User: The target is an HPt domain-containing protein from Saccharospirillum: MSEQNPEPSDHLDEATLNELEALLEDDFVDLVETFLKDAQVRYDELAQTVKSTVAEDIRRAAHSFKGSSLNVGATRLAALCRELEDHAREGRIVYAKELLENIHHEMTVVDTLFRQRYL

The starting design is a nanobody: EVQLVESGGGLVQPGGSLTLSCAASGFSLSTKIMAWYRQAPGKKRELVAGIFTEGGTIYMDSVKGRFTISRDNAKNSVYLQMNSLRAEDTAVYYCATAAYEDGEYEAVWGQGTLVTVSS

Here is the predicted structure of the unmutated complex.
């Protein structure tokens, strides 16, 4: 039985991560650790907004999570957050629970990749 | 050619304020992650603050709440507002980014600007 990691280029922007490593050096590991901790907090907050069904709260939380994900090159996670943000902006929240589940799954994929590569 | 030019350093009393500026030329800083570093005599260079292309910021713990990094894309400049300065903030402050050179990202530094906090 072999454990195969997800293909990193499908989830992560390698150019962004290489840029961050070059600029931040030893502090890059701290950035990664902080992102993973904050990602859990942001996910929990987003899940609460989805439960509340208030579209503007969902939009703001998704927008914020999208931004933090882009900062570390987590482009697939950011794309899922953008999709939820776009639906919420238009008042369409029927897909929010499914998108939240996809966001959680992608967050765990990013967590695994970051821990294997940098931590 | 990519260049970063820092300015705004000087002598200030404890508790005082300074604003550092970094003018970028040869590239648009709107597409770059930008950072301020500092190096005190006899110490290694350390990250002070960073600002991402998407607007997020990071700060070292000892400056959080006292320093603010910002950017002005129209002026192609990044700033460090330093308040409540302390003697331990005395250092040469450097503006930095990463640029792609010969197949890899490398840090690009300005010449530095000296901040001296002394009575």
């Amino acid at each position: 039985m072999s454990e195969q990691n997800p293909e990193p280029s499908d989830h992560l922007d390698e150019a962004t991560l290489n840029e961050l490593e070059a600029l931040l050096e030893d502090d890059f590991v701290d950035l990664v650790e902080t992102f993973l901790k904050d990602a859990q907090v942001r996910y929990d907050e987003l899940a609460q907004t989805v439960k509340s069904t208030v579209a503007e709260d969902i939009r703001r939380a998704a927008h914020s999570f999208k931004g933090s994900s882009l900062n570390v090159g987590a482009t697939r996670l950011a794309a899922l957050c953008r999709e939820l943000e776009d639906h919420a902006r238009e008042g369409r929240i029927v897909y929010a629970k499914e998108l939240l589940e996809n966001i959680h799954h992608e967050m765990t994929v990013v967590d695994t990749l970051f821990r294997q590569r940098y931590l | 050619e990519v260049q970063l030019v820092e300015s705004g350093g000087g002598l200030v009393q404890p508790g005082g304020s300074l604003t550092l500026s970094c003018a970028a030329s040869g590239f648009s800083l709107s597409t770059k992650i930008m950072a301020w570093y500092r190096q005190a005599p006899g110490k290694k260079r350390e990250l002070v603050a960073g600002i991402f292309t998407e607007g997020g910021t990071i700060y070292m713990d000892s400056v959080k709440g006292r320093f603010t990094i910002s950017r002005d894309n129209a002026k192609n400049s990044v700033y460090l507002q330093m308040n409540s300065l302390r003697a331990e903030d005395t250092a040469v402050y450097y503006c930095a980014t990463a640029a792609y050179e010969d197949g890899e990202y490398e840090a690009v530094w300005g010449q530095g600007t000296l901040v001296t906090v002394s009575s």

How does it sit on the target?

Expert: Every structure and outcome here comes from a computed model of the interface, not from measurement. Numbering runs sequentially along each chain, with no antibody scheme.

The nanobody covers a helical, leucine-rich patch. In CDR1, I33 lies against target E19, L20 and L23, A35 meets L23, and K32 forms a salt bridge with E19. In CDR2, F52 touches target L20, L31 and N71, E54 touches L70, and I58 touches L24. In CDR3, A98 meets target E19, and Y105 spans A15, N18 and E19. From the framework, Y37 hydrogen-bonds to the backbone of target L23, L47 rests on target L24 and D27, and K44 pairs with target D26. This design is our template until a mutant improves on it.

User: What does Y105L do?

Expert: The tyrosine lies along target A15, N18 and E19. With leucine, the mutant is predicted to bind more weakly. L105 keeps N18 and E19 but trades A15 for A22, so a flat ring may cover this stretch of helix better than a branched chain.

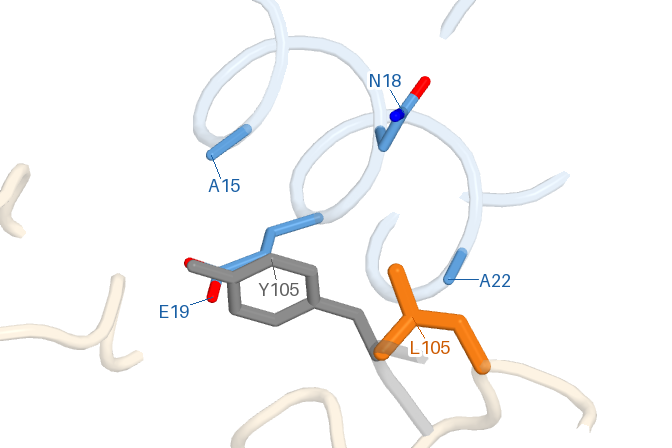
Y105L near target A15, N18, E19 and A22, with the old side chain gray, the new one orange and target residues blue. Each close-up shows one of several predicted models, with close polar atoms joined by dashes; the discussion ignores those that don't recur across predictions.

User: And T97R?

Expert: T97, in CDR3, only grazes target L23. The predicted effect is negative. Arginine gains no firmer contact, while binder I33 loses target E19 and binder Y105 loses target A15. The long side chain probably displaces its neighbors.

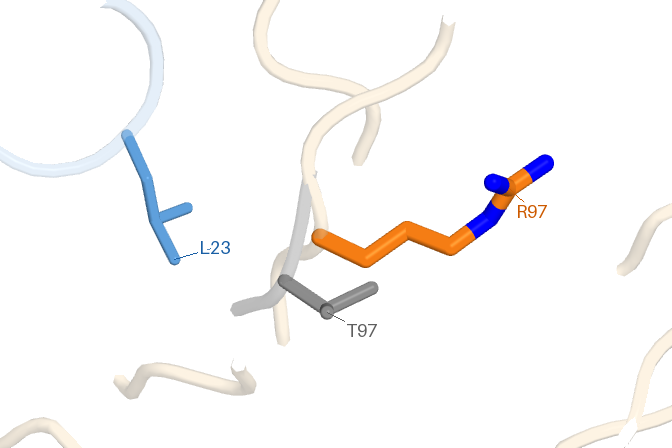
T97R beside target L23.

User: What about A35Y, A98T and Y105W together?

Expert: A35 touches target L23, A98 touches E19, and Y105 covers A15, N18 and E19. This mutant is a far poorer predicted binder, with no reliable placement on the target. Three larger side chains may crowd the helix, but no single edit can be blamed.

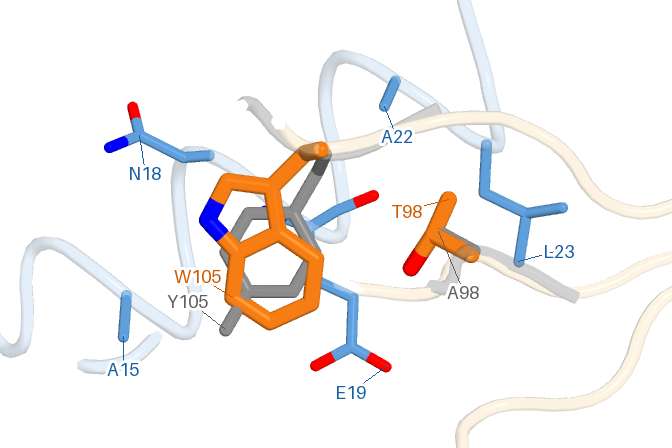
Y105W and A98T laid onto the template's pose, near target A15, N18, E19, A22 and L23.

User: How do G56I, A98D and Y105M fare?

Expert: G56, in CDR2, brushes target N71, while A98 and Y105 both meet target E19, the tyrosine also reaching A15 and N18. The combination is predicted to diminish binding sharply, and its pose is too uncertain to give contacts. An aspartate beside E19 could cause charge repulsion, though that edit is not isolated.

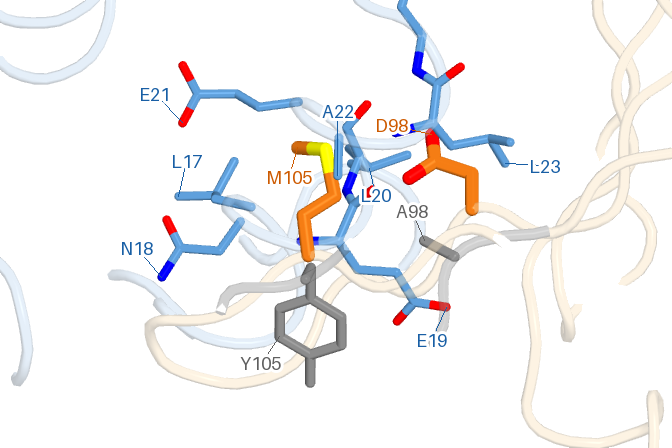
Y105M and A98D laid onto the template's pose, along target residues L17 to L24.

User: What happens with Y105F?

Expert: This removes the hydroxyl from the ring over target A15, N18 and E19. Predicted binding is about unchanged, so the template keeps tyrosine. Phenylalanine holds the same contacts, suggesting that the ring matters more than the hydroxyl. Binder K44 loses its salt bridge to target D26.

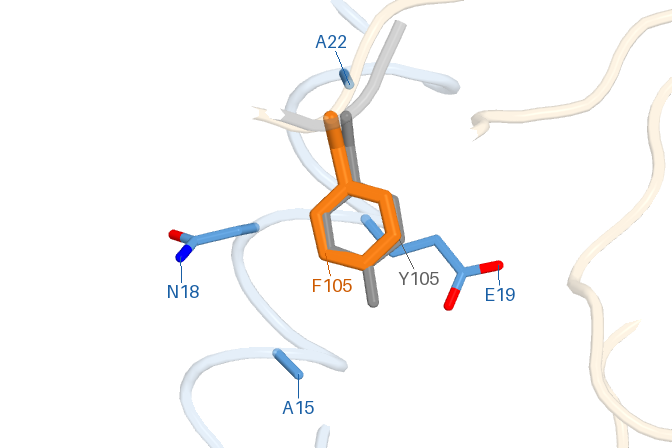
Y105F with target A15, N18, E19 and A22.

User: And F52P, I58R and A98L?

Expert: F52 sits against target L20, L31 and N71, I58 against L24, and A98 against E19. The predicted effect is strongly negative, and no dependable pose emerges. Losing a ring and putting a charge beside the target's leucines are plausible causes, as is crowding at binder position 98.

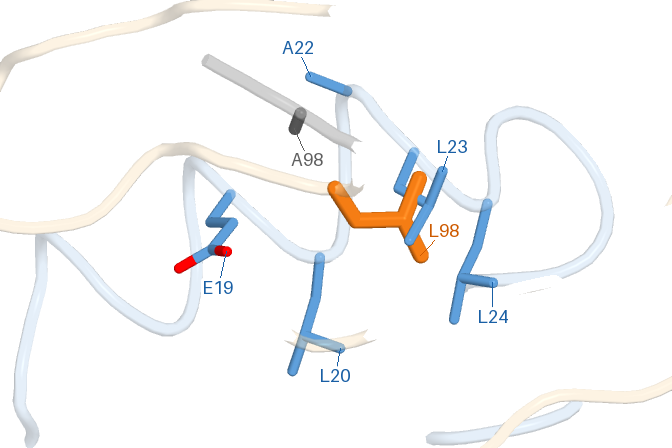
A98L laid onto the template's pose, near target E19, L20, A22, L23 and L24.

User: What does I33V change?

Expert: I33 contacts target E19, L20 and L23. The mutant is predicted to bind about as tightly as the template, which stays. Valine keeps both leucines, and its backbone hydrogen-bonds to E19, while binder K44 loses target D26. Isoleucine's extra carbon seems dispensable.

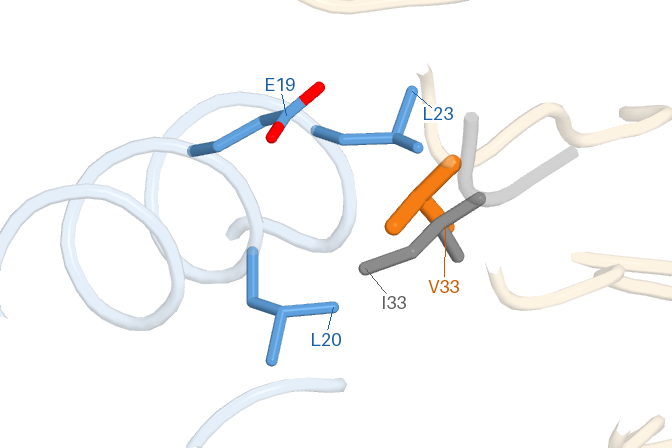
I33V with target E19, L20 and L23.

User: How about I58E, Y105F and A107V?

Expert: I58 rests on target L24, Y105 covers A15, N18 and E19, and A107 in CDR3 skims target A22. The result is a poorer predicted binder. V107 gains target L23, but F105 loses A15, and E58 leaves L24 and only grazes L31. Since Y105F alone is neutral, suspicion falls on the other edits, perhaps the charge among leucines.

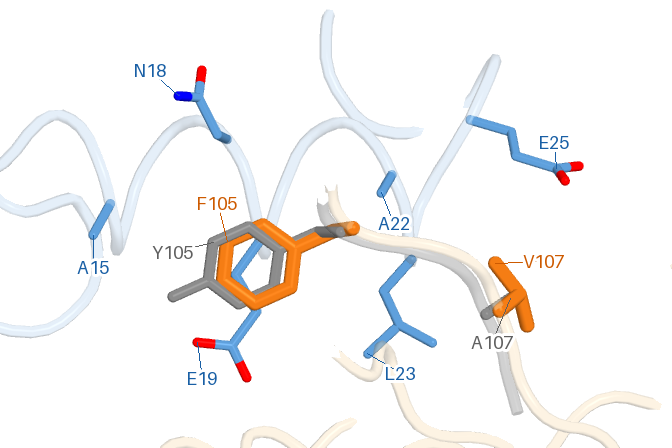
Y105F and A107V near target A15, N18, E19, A22, L23 and E25.

User: And A35V?

Expert: A35 meets target L23. The predicted effect is neutral, and the edit is not kept. Valine still touches L23, while binder F52 loses target L31, so the added bulk appears to buy nothing.

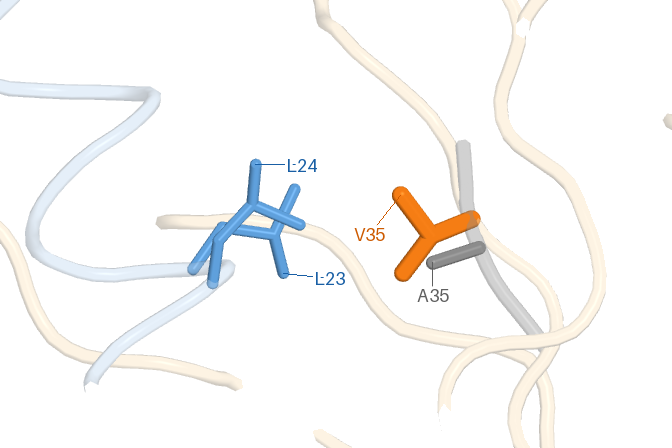
A35V beside target L23 and L24.

User: What about I33T?

Expert: The isoleucine lies against target E19, L20 and L23. With threonine, the mutant is predicted to bind more tightly and becomes the template. T33 keeps both leucines but no longer touches E19, and binder K44 loses its bridge to target D26. Similarly sized valine gives no gain, so threonine's polarity may suit a spot beside a charged glutamate. The contacts alone do not explain the improvement.

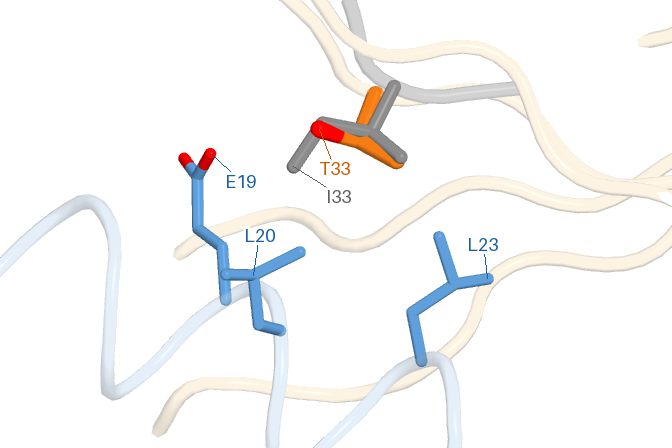
I33T with target E19, L20 and L23.

User: On that template, what does Y105W do?

Expert: Y105 spans target A15, N18 and E19. The edit is predicted to diminish binding. Tryptophan holds N18 and E19 but loses A15, as leucine does. A single six-membered ring may fit this surface more closely.

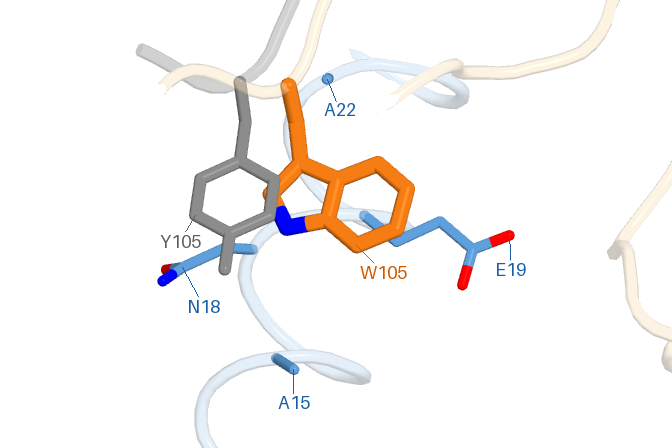
Y105W near target A15, N18, E19 and A22.

User: And I58T?

Expert: I58 leans on target L24. This mutant is predicted to bind more weakly. Threonine makes no lasting target contact, probably because it is too short and polar to engage the leucine.

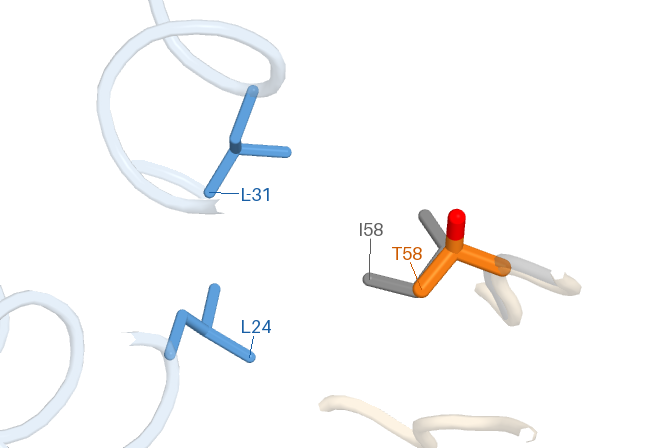
I58T with target L24 and L31.

User: What about I58F?

Expert: Again the edit replaces the isoleucine on target L24. The mutant is a comparable predicted binder, so the template stands. Phenylalanine preserves that contact, which suggests that either sizable hydrophobic side chain can serve.

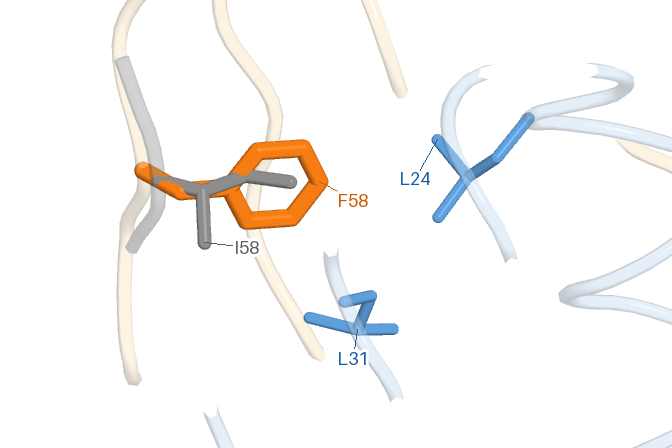
I58F with target L24 and L31.

User: How does K32A fare?

Expert: K32 forms the salt bridge with target E19. The predicted effect is negative. Alanine hardly reaches E19, and although the backbone of binder T33 gains a hydrogen bond to it, this apparently cannot replace the charge pair.

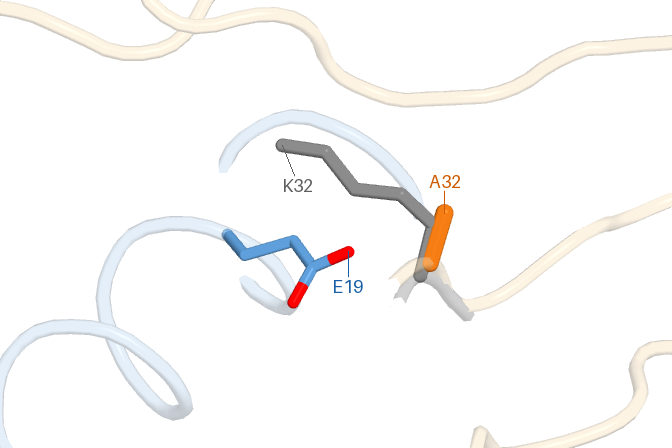
K32A beside target E19.

User: What do F52V, I58Y and T97R do together?

Expert: F52 contacts target L20, L31 and N71, I58 contacts L24, and T97 brushes L23. The mutant is predicted to bind far more weakly and cannot be placed with confidence. T97R is already unfavorable alone on the earlier template, and shrinking F52 may add to the cost.

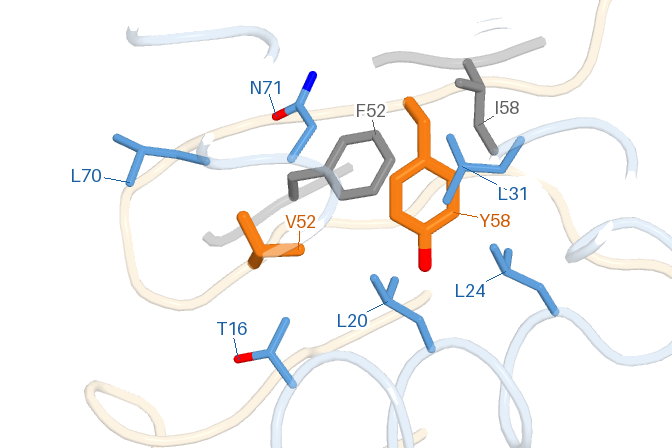
F52V and I58Y near target T16, L20, L24, L31, L70 and N71.

User: And S28P?

Expert: S28, in CDR1, has no consistent contact with the target. Predicted binding stays about level, and serine is retained. Proline makes no stable contact either, so the position probably lies outside the interface.

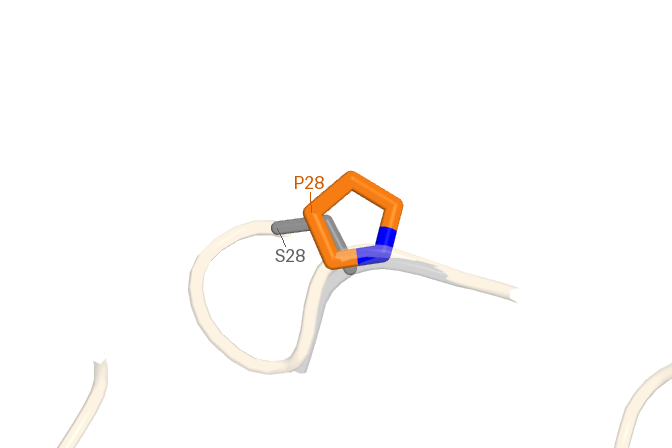
S28P, with no target residue close enough to draw.

User: What happens with F52N?

Expert: The phenylalanine sits among target L20, L31 and N71. This edit alone is predicted to diminish binding greatly, leaving no trustworthy pose. A small polar amide presumably cannot cover the leucines as the ring does, which points to F52 as an anchor.

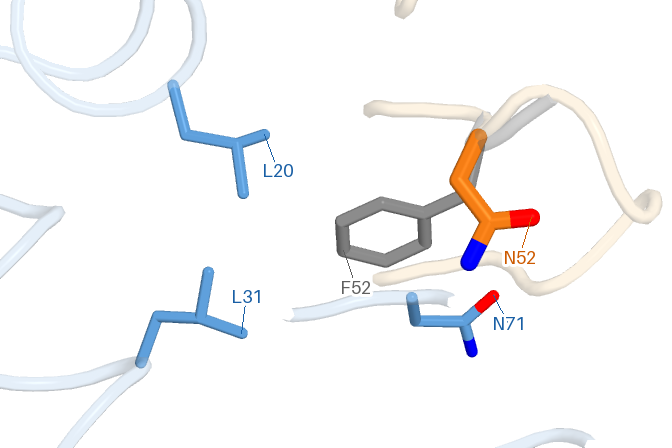
F52N laid onto the template's pose, with target L20, L31 and N71.

User: How about E54N, I58F and Y105W?

Expert: E54 touches target L70, I58 touches L24, and Y105 covers A15, N18 and E19. The mutant is a better predicted binder, and all three edits enter the template. N54 hydrogen-bonds to target N71 and the backbone of G67, F58 reaches L31 as well as L24, and W105 holds N18 and E19.

Singly, I58F is neutral and Y105W unfavorable, so the new hydrogen bonds are a plausible source of the gain. However, E54N never appears alone, and the edits may depend on one another.

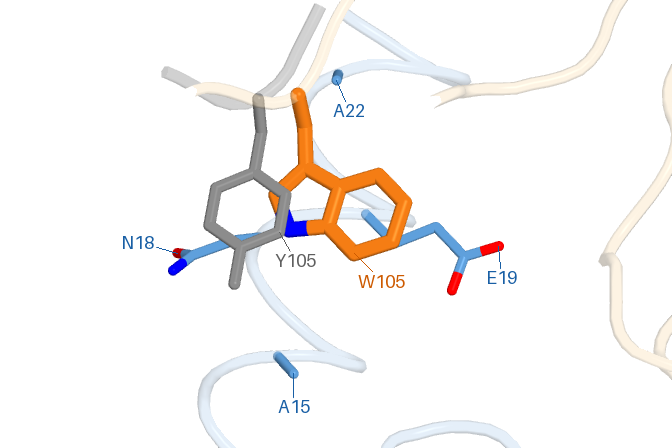
The Y105W edit of this mutant, near target A15, N18, E19 and A22.

User: Which design comes out best overall?

Expert: The one carrying I33T, E54N, I58F and Y105W: EVQLVESGGGLVQPGGSLTLSCAASGFSLSTKTMAWYRQAPGKKRELVAGIFTNGGTFYMDSVKGRFTISRDNAKNSVYLQMNSLRAEDTAVYYCATAAYEDGEWEAVWGQGTLVTVSS

It is predicted to bind far more tightly than the starting design, and its interface is modelled with confidence. Binder K44 again pairs with target D26, and binder A98 touches target L23 as well as E19.

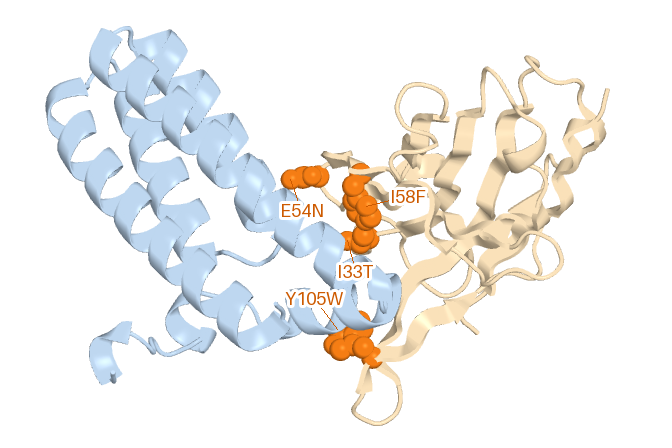
The final complex, with the target pale blue, the binder pale orange and side chains that differ from the start as orange spheres.

User: So what does this target want from a binder?

Expert: The predictions favor hydrophobic cover for target L20, L23, L24 and L31, with polar partners around the edge. On the binder, that means phenylalanine at 52, isoleucine or phenylalanine at 58, threonine at 33, and lysine at 32 to pair with target E19. Asparagine at 54 offers hydrogen bonds to target G67 and N71, though its support comes only from a combination. At binder position 105, tyrosine and phenylalanine fare best in single comparisons, and tryptophan is carried forward only alongside E54N and I58F. Framework Y37 and L47 make the same contacts in the starting and final designs but are untested, while the K44 salt bridge seems dispensable.

The predictions disfavor small polar residues at binder positions 52 and 58, alanine at 32, leucine at 105 and arginine at 97. Alanine is the cautious choice at 98, since every mutant that enlarges it loses a reliable pose, although each also carries other edits.